Target, ferrous iron transport protein A from Clostridia: MPLSMVNAGQEVILKKINWGPKMKKRLQDMGLTPGVKLSVISSNTNGAFIINVRGSRLVLGGVVTQQILVDVA

Starting nanobody: QVQLQESGGGLVQAGGSLRLSCTASGRTSSIFLMGWFRQAPGKDREFVAAIVWSGGFTDNAGSVKGRFTISRDNAKNTVYLQMNSLKPEDTAVYYCAADVDGVVRLYDDHDYWGQGTQVTVSS

A model of the two together, with the target as the first chain:
Amino acid sequence: MPLSMVNAGQEVILKKINWGPKMKKRLQDMGLTPGVKLSVISSNTNGAFIINVRGSRLVLGGVVTQQILVDVA
Amino acid sequence: QVQLQESGGGLVQAGGSLRLSCTASGRTSSIFLMGWFRQAPGKDREFVAAIVWSGGFTDNAGSVKGRFTISRDNAKNTVYLQMNSLKPEDTAVYYCAADVDGVVRLYDDHDYWGQGTQVTVSS
């Protein structure tokens, strides 16, 4: 399911990034690689997400999170 | 190109309060996130607080949670850091940072940085 549908407090596993090569590489360089566990710290009504991945905290905009596919951990 | 200018730093006694300001200029319509960082002498730069420009979405470092509040004024392209219950260990140069796209690593480098403003908390 899209990361944008995940509730705060949940842990998920990254499956796929549905972005072009440049954005996909950028997200992967920040630790968003297939199979990584991430947790959603908070989200807002505009779809922005604060997540933890590999001990780092990322902030992702709503357009970005709609195209990141995850599974329940 | 975004330029950031901090202000409001100074000397304050422990237990006191101070408000920092950071005003963005240049291509400000693309700003996604602004935040505050600090660097004490002999230490690494550390995250203090950040705000996502749309929606008022904030995050604070645990060491300042409950004492510092980040806020914004979109009309002025300005972010504020209200610092209450200041301690000597809050003494540092405080830097403003900004990011212009929707992918930000909060604890690391950012797209644009200000020059810094000194905050000194005396005992």

The site combines a strand of the target (Arg57 to Gly61), a helical patch around Arg26, Leu27, Met30 and Val64, and a stretch from Ser42 to Ile50. The nanobody's CDR3 pairs with the strand and reaches the helices, CDR2 covers the stretch, and CDR1 rests on the target's Val59 and Gly61. Numbering is sequential along each chain, not an antibody scheme.

All structures and binding outcomes here are computer predictions, not measurements. Each variant mutates the nanobody and is compared with the parent sequence, the best design up to that point.

What happens with Ser54Tyr in CDR2 and Leu106Phe in CDR3?

Result: The calculation strongly disfavors the pair. In the parent, Ser54 hydrogen-bonds to the target's Asn46, and Leu106 lies against its Arg57 and Val59. Two aromatic rings may be too bulky, but the variant has no reliable pose to show it.

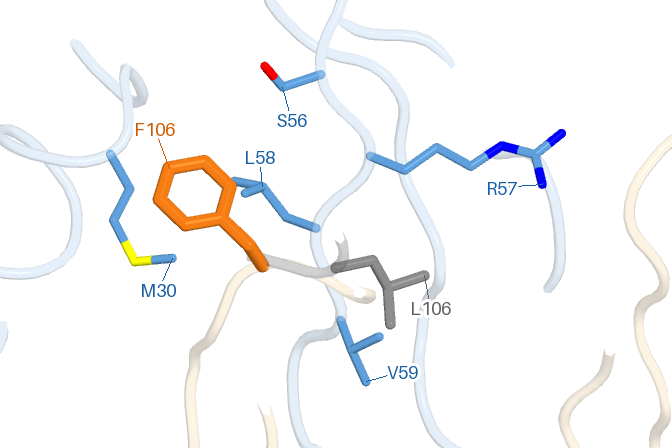
Leu106Phe near the target's Arg57, Leu58 and Val59, with the old side chain gray, the new one orange and target residues blue. These views use one predicted model apiece and draw its polar contacts as dashes; the text follows the consensus of the predictions, so the two can differ.

How does Phe57Asp in CDR2 fare?

Result: It is heavily disfavored. The nanobody's Phe57 spreads over the target's Ser42 to Asn44 and Ala48 to Ile50. The new placement is uncertain, but a short, charged aspartate would cover less of this uncharged surface and be costly to bury.

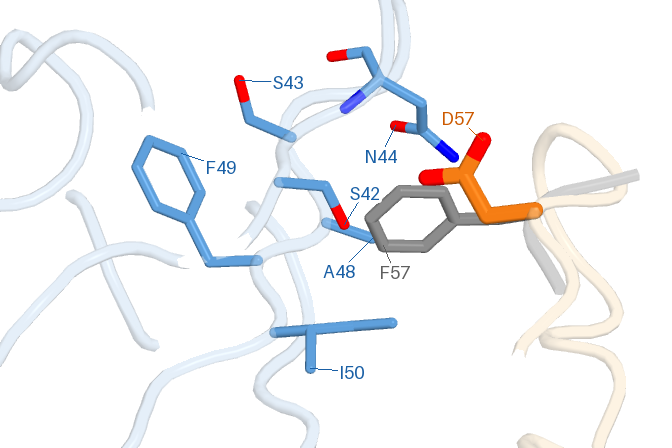
Phe57Asp laid onto the parent's pose, with the target's Ser42 to Asn44 and Ala48 to Ile50.

What about Gly102Ala with Leu106Ile, both in CDR3?

Result: This variant is disfavored. Both original residues make backbone hydrogen bonds to the target strand, Gly102 with Gly61 and Leu106 with Arg57. Modest side-chain changes could preserve those bonds in principle, and without a dependable pose the decline goes unexplained.

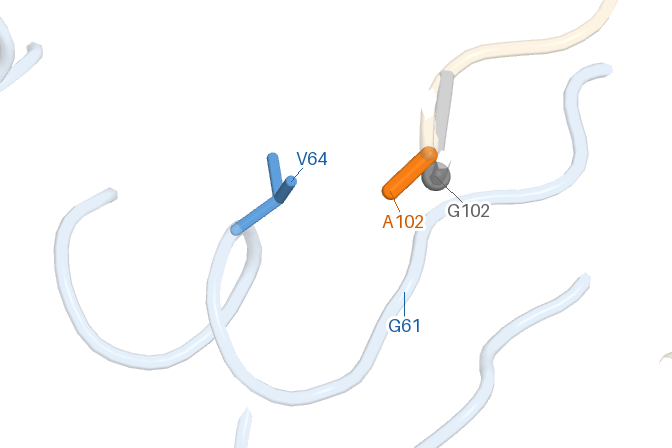
Gly102Ala beside the target's Gly61 and Val64.

What do Phe32Gln and Leu33Ile do in CDR1?

Result: The calculation comes down firmly against them. Phe32 and Leu33 both rest on the target's Val59, and Phe32 also meets Gly61. A polar glutamine and a differently branched isoleucine may cover that nonpolar spot poorly, though the model cannot place the variant with confidence.

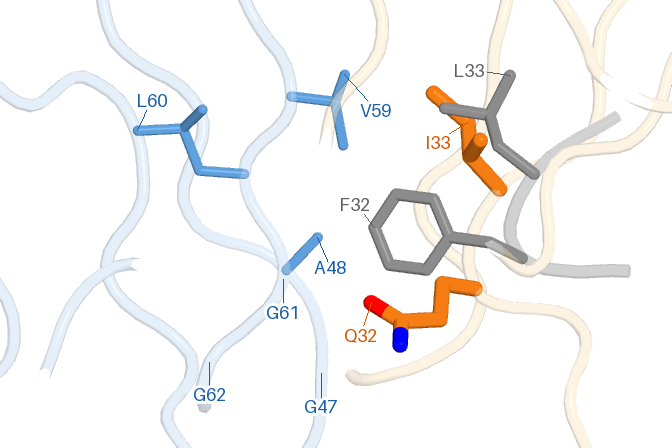
Phe32Gln and Leu33Ile near the target's Ala48, Val59 and Gly61.

How does Phe32Tyr in CDR1 fare alongside Arg105Tyr in CDR3?

Result: The combination is disfavored. One mutation adds a hydroxyl to the ring over the target's Val59. The other replaces an arginine that lies along the target's Met30 and Leu58 and hydrogen-bonds to its Asp29 backbone. No trustworthy pose emerges, and either could be responsible.

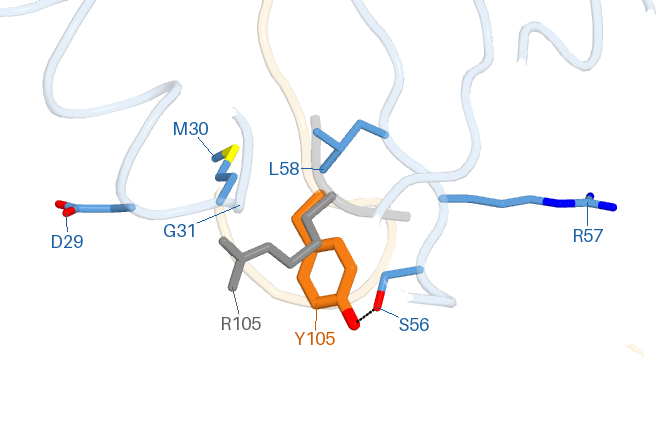
Arg105Tyr near the target's Asp29, Met30 and Leu58.

What follows from Phe57Val in CDR2 plus Val104Leu in CDR3?

Result: The calculation disfavors this variant. Valine offers less reach than Phe57 across the target's Ser42 to Ile50 stretch, and it cannot compensate with side-chain hydrogen bonds. Val104 pairs through its backbone with the target's Val59. With the new pose unresolved, their effects cannot be separated.

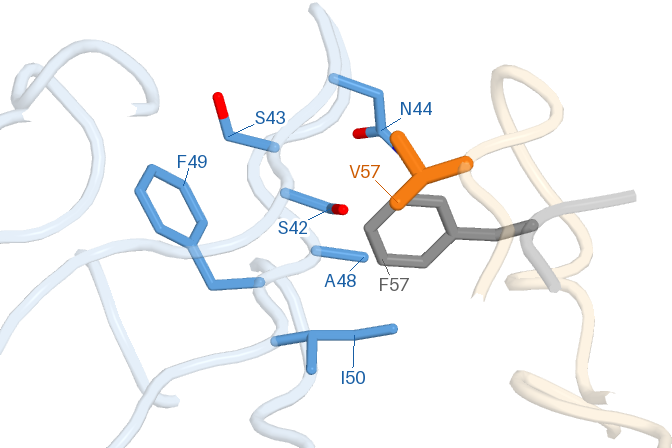
Phe57Val with the target's Ser42 to Asn44 and Ala48 to Ile50.

And Ser54Arg in CDR2 with Leu106Ala in CDR3?

Result: These are disfavored. A long, charged arginine replaces the small serine bonded to the target's Asn46, while alanine removes most of the side chain lying on its Arg57 and Val59. Lost packing is a plausible cause, although the modelled pose is too uncertain to confirm it.

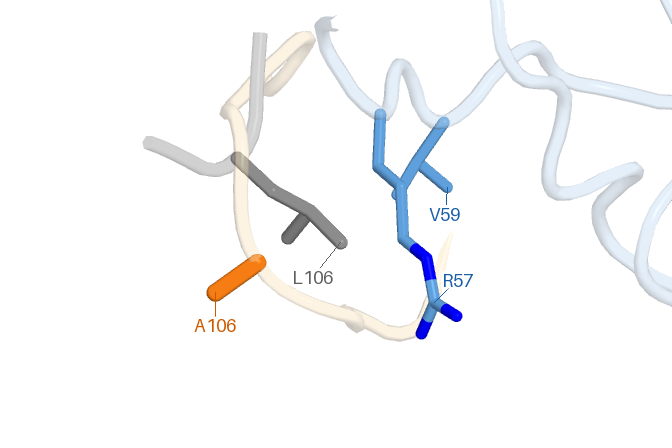
Leu106Ala beside the target's Arg57 and Val59.

What comes of Phe57Gln in CDR2 and Arg105Gln in CDR3?

Result: The pair is favored by the calculation, and both mutations enter the parent sequence. Gln57 gives up the ring's broad coverage but hydrogen-bonds to the target's Asn44 and Ala48 backbone. Gln105 loses the bond to the target's Asp29 yet stays against Met30 and Leu58. The nanobody's Phe32 and Val52 also gain contact with Ala48, and its Gly55 backbone bonds to Asn44.

Neutral and longer than aspartate or valine, glutamine may suit the polar groups facing position 57, though neither mutation is tested alone.

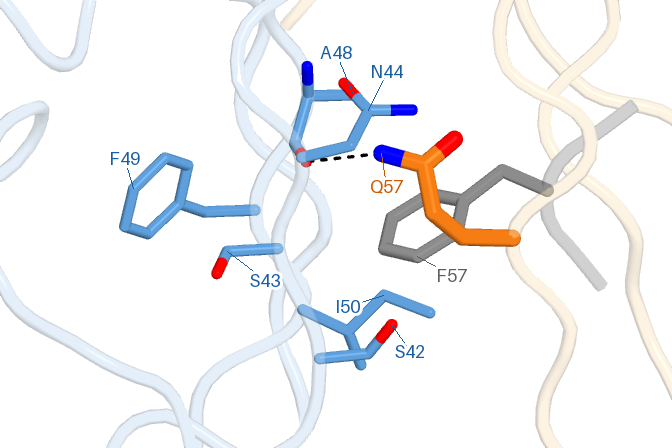
Phe57Gln with the target's Ser42 to Asn44 and Ala48 to Ile50.

What does Val103Leu do in CDR3?

Result: It is disfavored. Val103 nestles among the target's Met23, Arg26, Leu27, Met30, Leu60 and Val64, with a backbone hydrogen bond to Arg26. Leucine loses that bond and keeps only the packing on Arg26, Leu27 and Met30. In this parent it seems to sit less snugly, which new CDR2 contacts with the target's Ser42 and Ile50 do not offset.

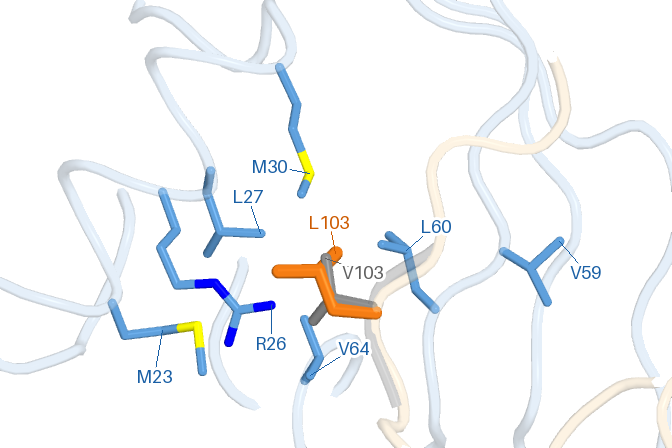
Val103Leu among the target's Met23, Arg26, Leu27, Met30, Leu60 and Val64.

How is Val52Leu in CDR2 received?

Result: The calculation disfavors it by a wide margin. The nanobody's Val52 touches the target's Ala48, as do Phe32 and Gln57. A longer side chain may crowd that junction, though there is no reliable pose to check.

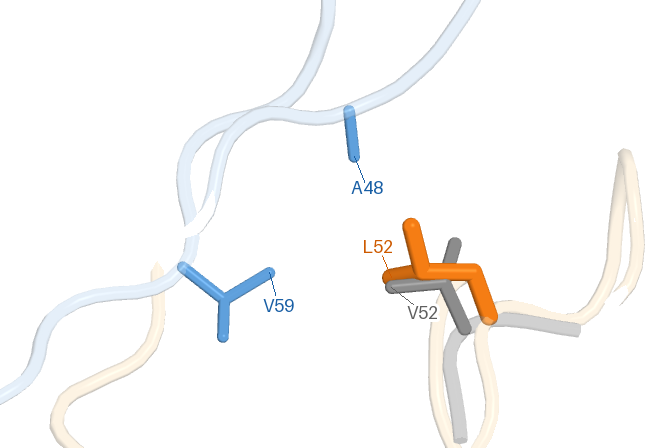
Val52Leu near the target's Ala48 and Val59.

What is the effect of Leu106Asn in CDR3?

Result: It is strongly disfavored. Asn106 keeps the backbone pairing with the target's Arg57 and adds a hydrogen bond to that residue's backbone, but loses leucine's packing on Arg57 and Val59. The nanobody's Gly55 and Gln57 also lose contacts with the target's Asn44 and Ala48, while Val103 and Tyr107 gain some along the strand. Nonpolar coverage appears to be worth more here than an extra hydrogen bond.

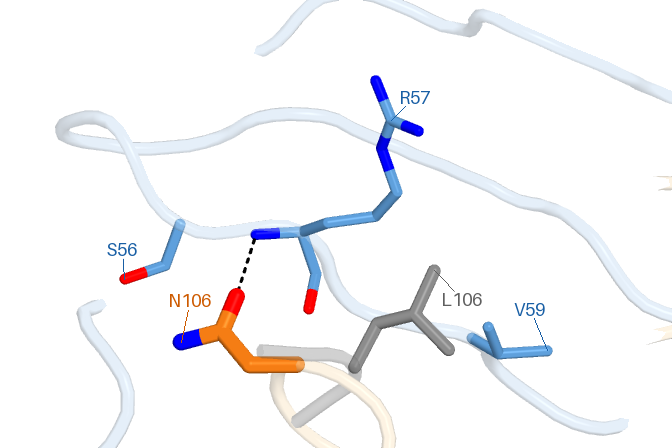
Leu106Asn beside the target's Ser56, Arg57 and Val59.

How do Asp101Gln and Leu106Phe in CDR3 fare together?

Result: They are sharply disfavored. Neutral glutamine cannot reproduce the salt bridge between Asp101 and the target's Arg26, and phenylalanine changes the shape presented to its Arg57 and Val59. Either could matter, and the variant's placement is uncertain.

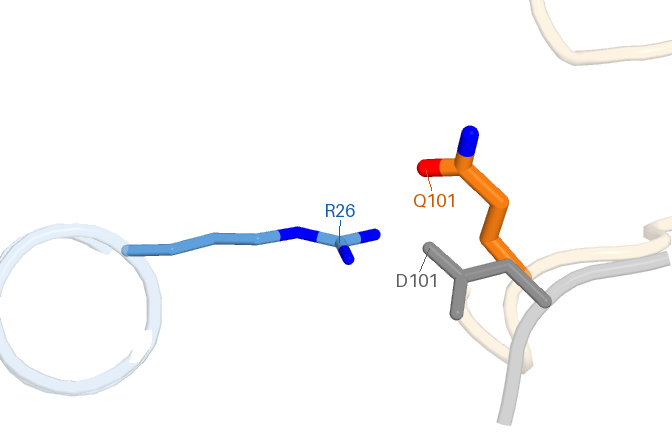
Asp101Gln laid onto the parent's pose, with the target's Arg26.

What about Thr58Val in CDR2 with Leu106Trp in CDR3?

Result: The calculation weighs heavily against this variant. The nanobody's Thr58 only grazes the target's Ile50, whereas Leu106 sits directly on the target strand. That makes the large tryptophan the likelier culprit, but neither a credible pose nor a single mutation settles it.

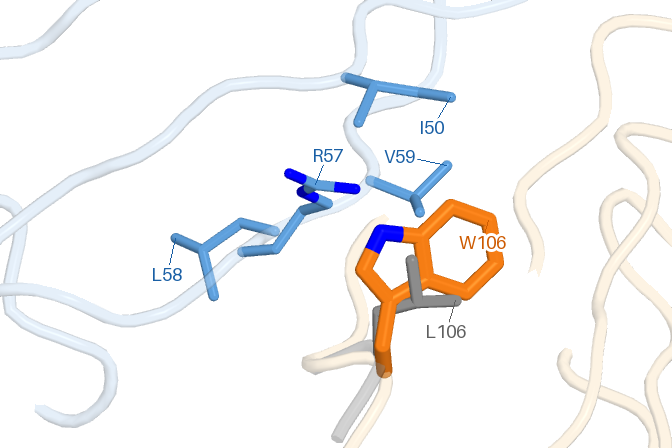
Leu106Trp near the target's Ile50, Arg57, Leu58 and Val59.

What does Gly102Ile do in CDR3?

Result: The calculation favors it, and it joins the parent sequence. Ile102 keeps glycine's backbone hydrogen bond with the target's Gly61 and adds a side chain against Val64. In CDR2, Val52 gains contact with the target's Ile50, and Gln57 with its Ser42. The benefit probably comes from covering nonpolar surface while preserving the strand pairing. The earlier alanine had less reach and came with a second mutation.

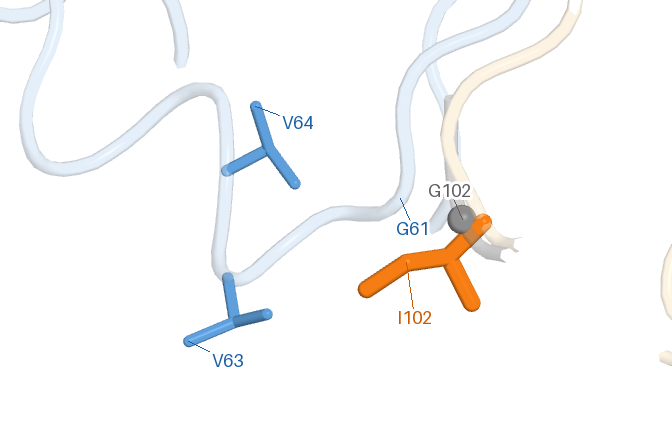
Gly102Ile beside the target's Gly61, Val63 and Val64.

How does Tyr107Leu in CDR3 turn out?

Result: It is strongly disfavored. Tyr107 lies against the target's Ser56 and Arg57. Aromatic rings often pair well with arginine's flat, charged end, which leucine cannot match. That remains an inference, as the model finds no convincing pose.

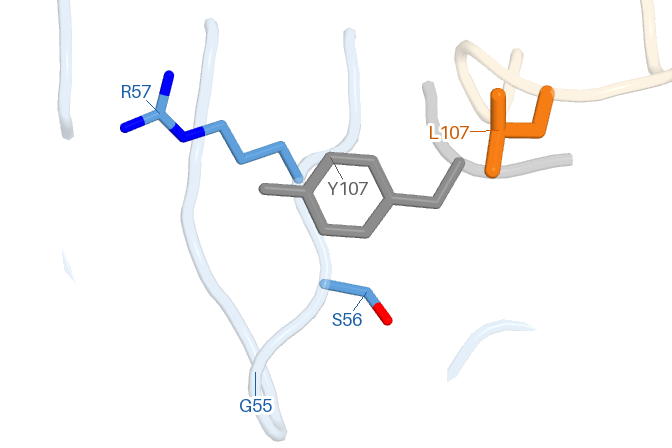
Tyr107Leu near the target's Gly55, Ser56 and Arg57.

What happens with Leu33Gln in CDR1 and Ile102Leu in CDR3?

Result: The pair is disfavored by a large margin. Glutamine puts a polar group where Leu33 covers the target's Val59, and leucine shifts the branch of the side chain meeting its Val64. Either might spoil a nonpolar contact, but the variant's geometry is too doubtful to say.

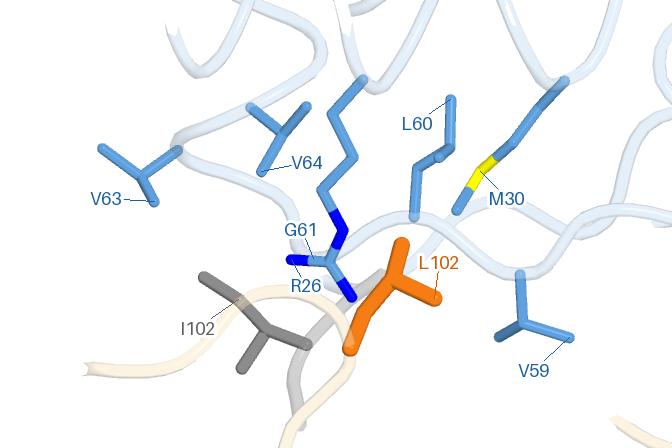
Ile102Leu laid onto the parent's pose, near the target's Leu60, Gly61, Val63 and Val64.

What comes of Gly55Ser in CDR2 with Val103Leu in CDR3?

Result: This variant is favored and becomes the parent sequence. Ser55 loses glycine's backbone bond to the target's Asn44 and only brushes Asn44 and Gly47. The nanobody's Gln57 trades packing on the target's Ser42 and Ser43 for a hydrogen bond to Ser42, and Val52 leaves Ile50.

Leu103 again loses the bond to the target's Arg26 and the contact with Leu60, but this time holds Met23 and Val64 as well as Arg26, Leu27 and Met30. Its fit may depend on Ile102 or Ser55, both absent before. The contacts do not fully explain the gain, and neither mutation can claim it alone.

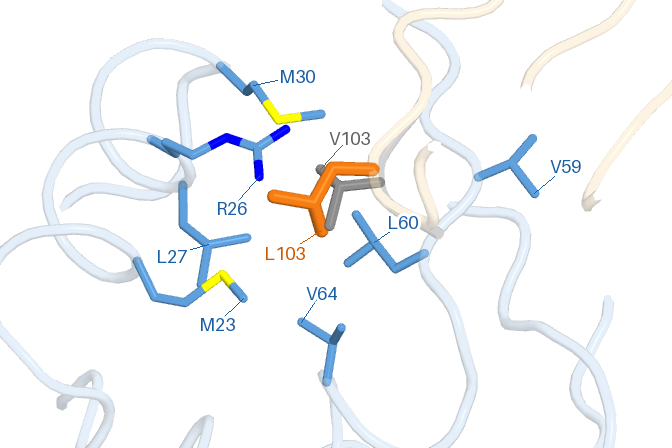
Val103Leu among the target's Met23, Arg26, Leu27, Met30, Leu60 and Val64.

The best design overall carries Gly55Ser, Phe57Gln, Gly102Ile, Val103Leu and Arg105Gln. The calculation strongly favors it over the start and models its interface with confidence.

Final nanobody: QVQLQESGGGLVQAGGSLRLSCTASGRTSSIFLMGWFRQAPGKDREFVAAIVWSSGQTDNAGSVKGRFTISRDNAKNTVYLQMNSLKPEDTAVYYCAADVDILVQLYDDHDYWGQGTQVTVSS

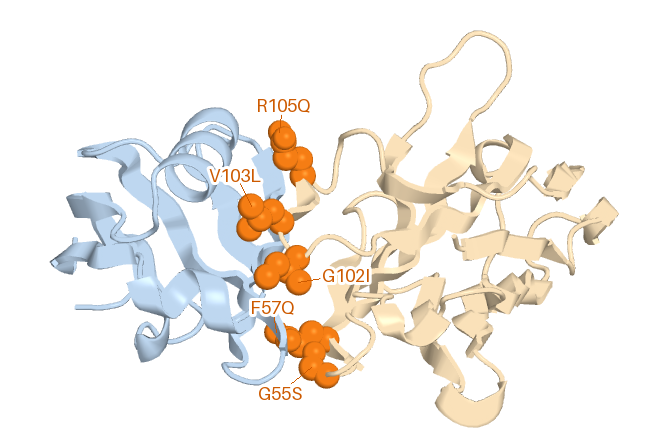
The final complex, with the target pale blue, the nanobody pale orange and side chains that differ from the start as orange spheres.

For this target, the predictions favor a CDR3 whose backbone at 102, 104 and 106 pairs with the target's Gly61, Val59 and Arg57, surrounded by well-fitted nonpolar side chains. Isoleucine at 102 reaches the target's Val64, valine or leucine at 103 fills the helical patch depending on the surrounding sequence, and leucine at 106 and tyrosine at 107 lie against the strand. The best design also keeps Phe32 and Leu33 over the target's Val59, and Val52 against its Ala48.

On the polar side, it keeps salt bridges from the nanobody's Asp101 and Asp59 to the target's Arg26 and Arg57, respectively. Glutamines at 57 and 105 are favored as a pair, the first bonding to the target's Ser42 and Ala48, the second lying along its Met30 and Leu58.

The clearest things to avoid, by these predictions, are aspartate at nanobody position 57, leucine at 52 or 107, and asparagine at 106. Every variant that alters Phe32, Leu33, Ser54, Asp101 or Leu106 is disfavored, although most of that evidence comes from paired mutations.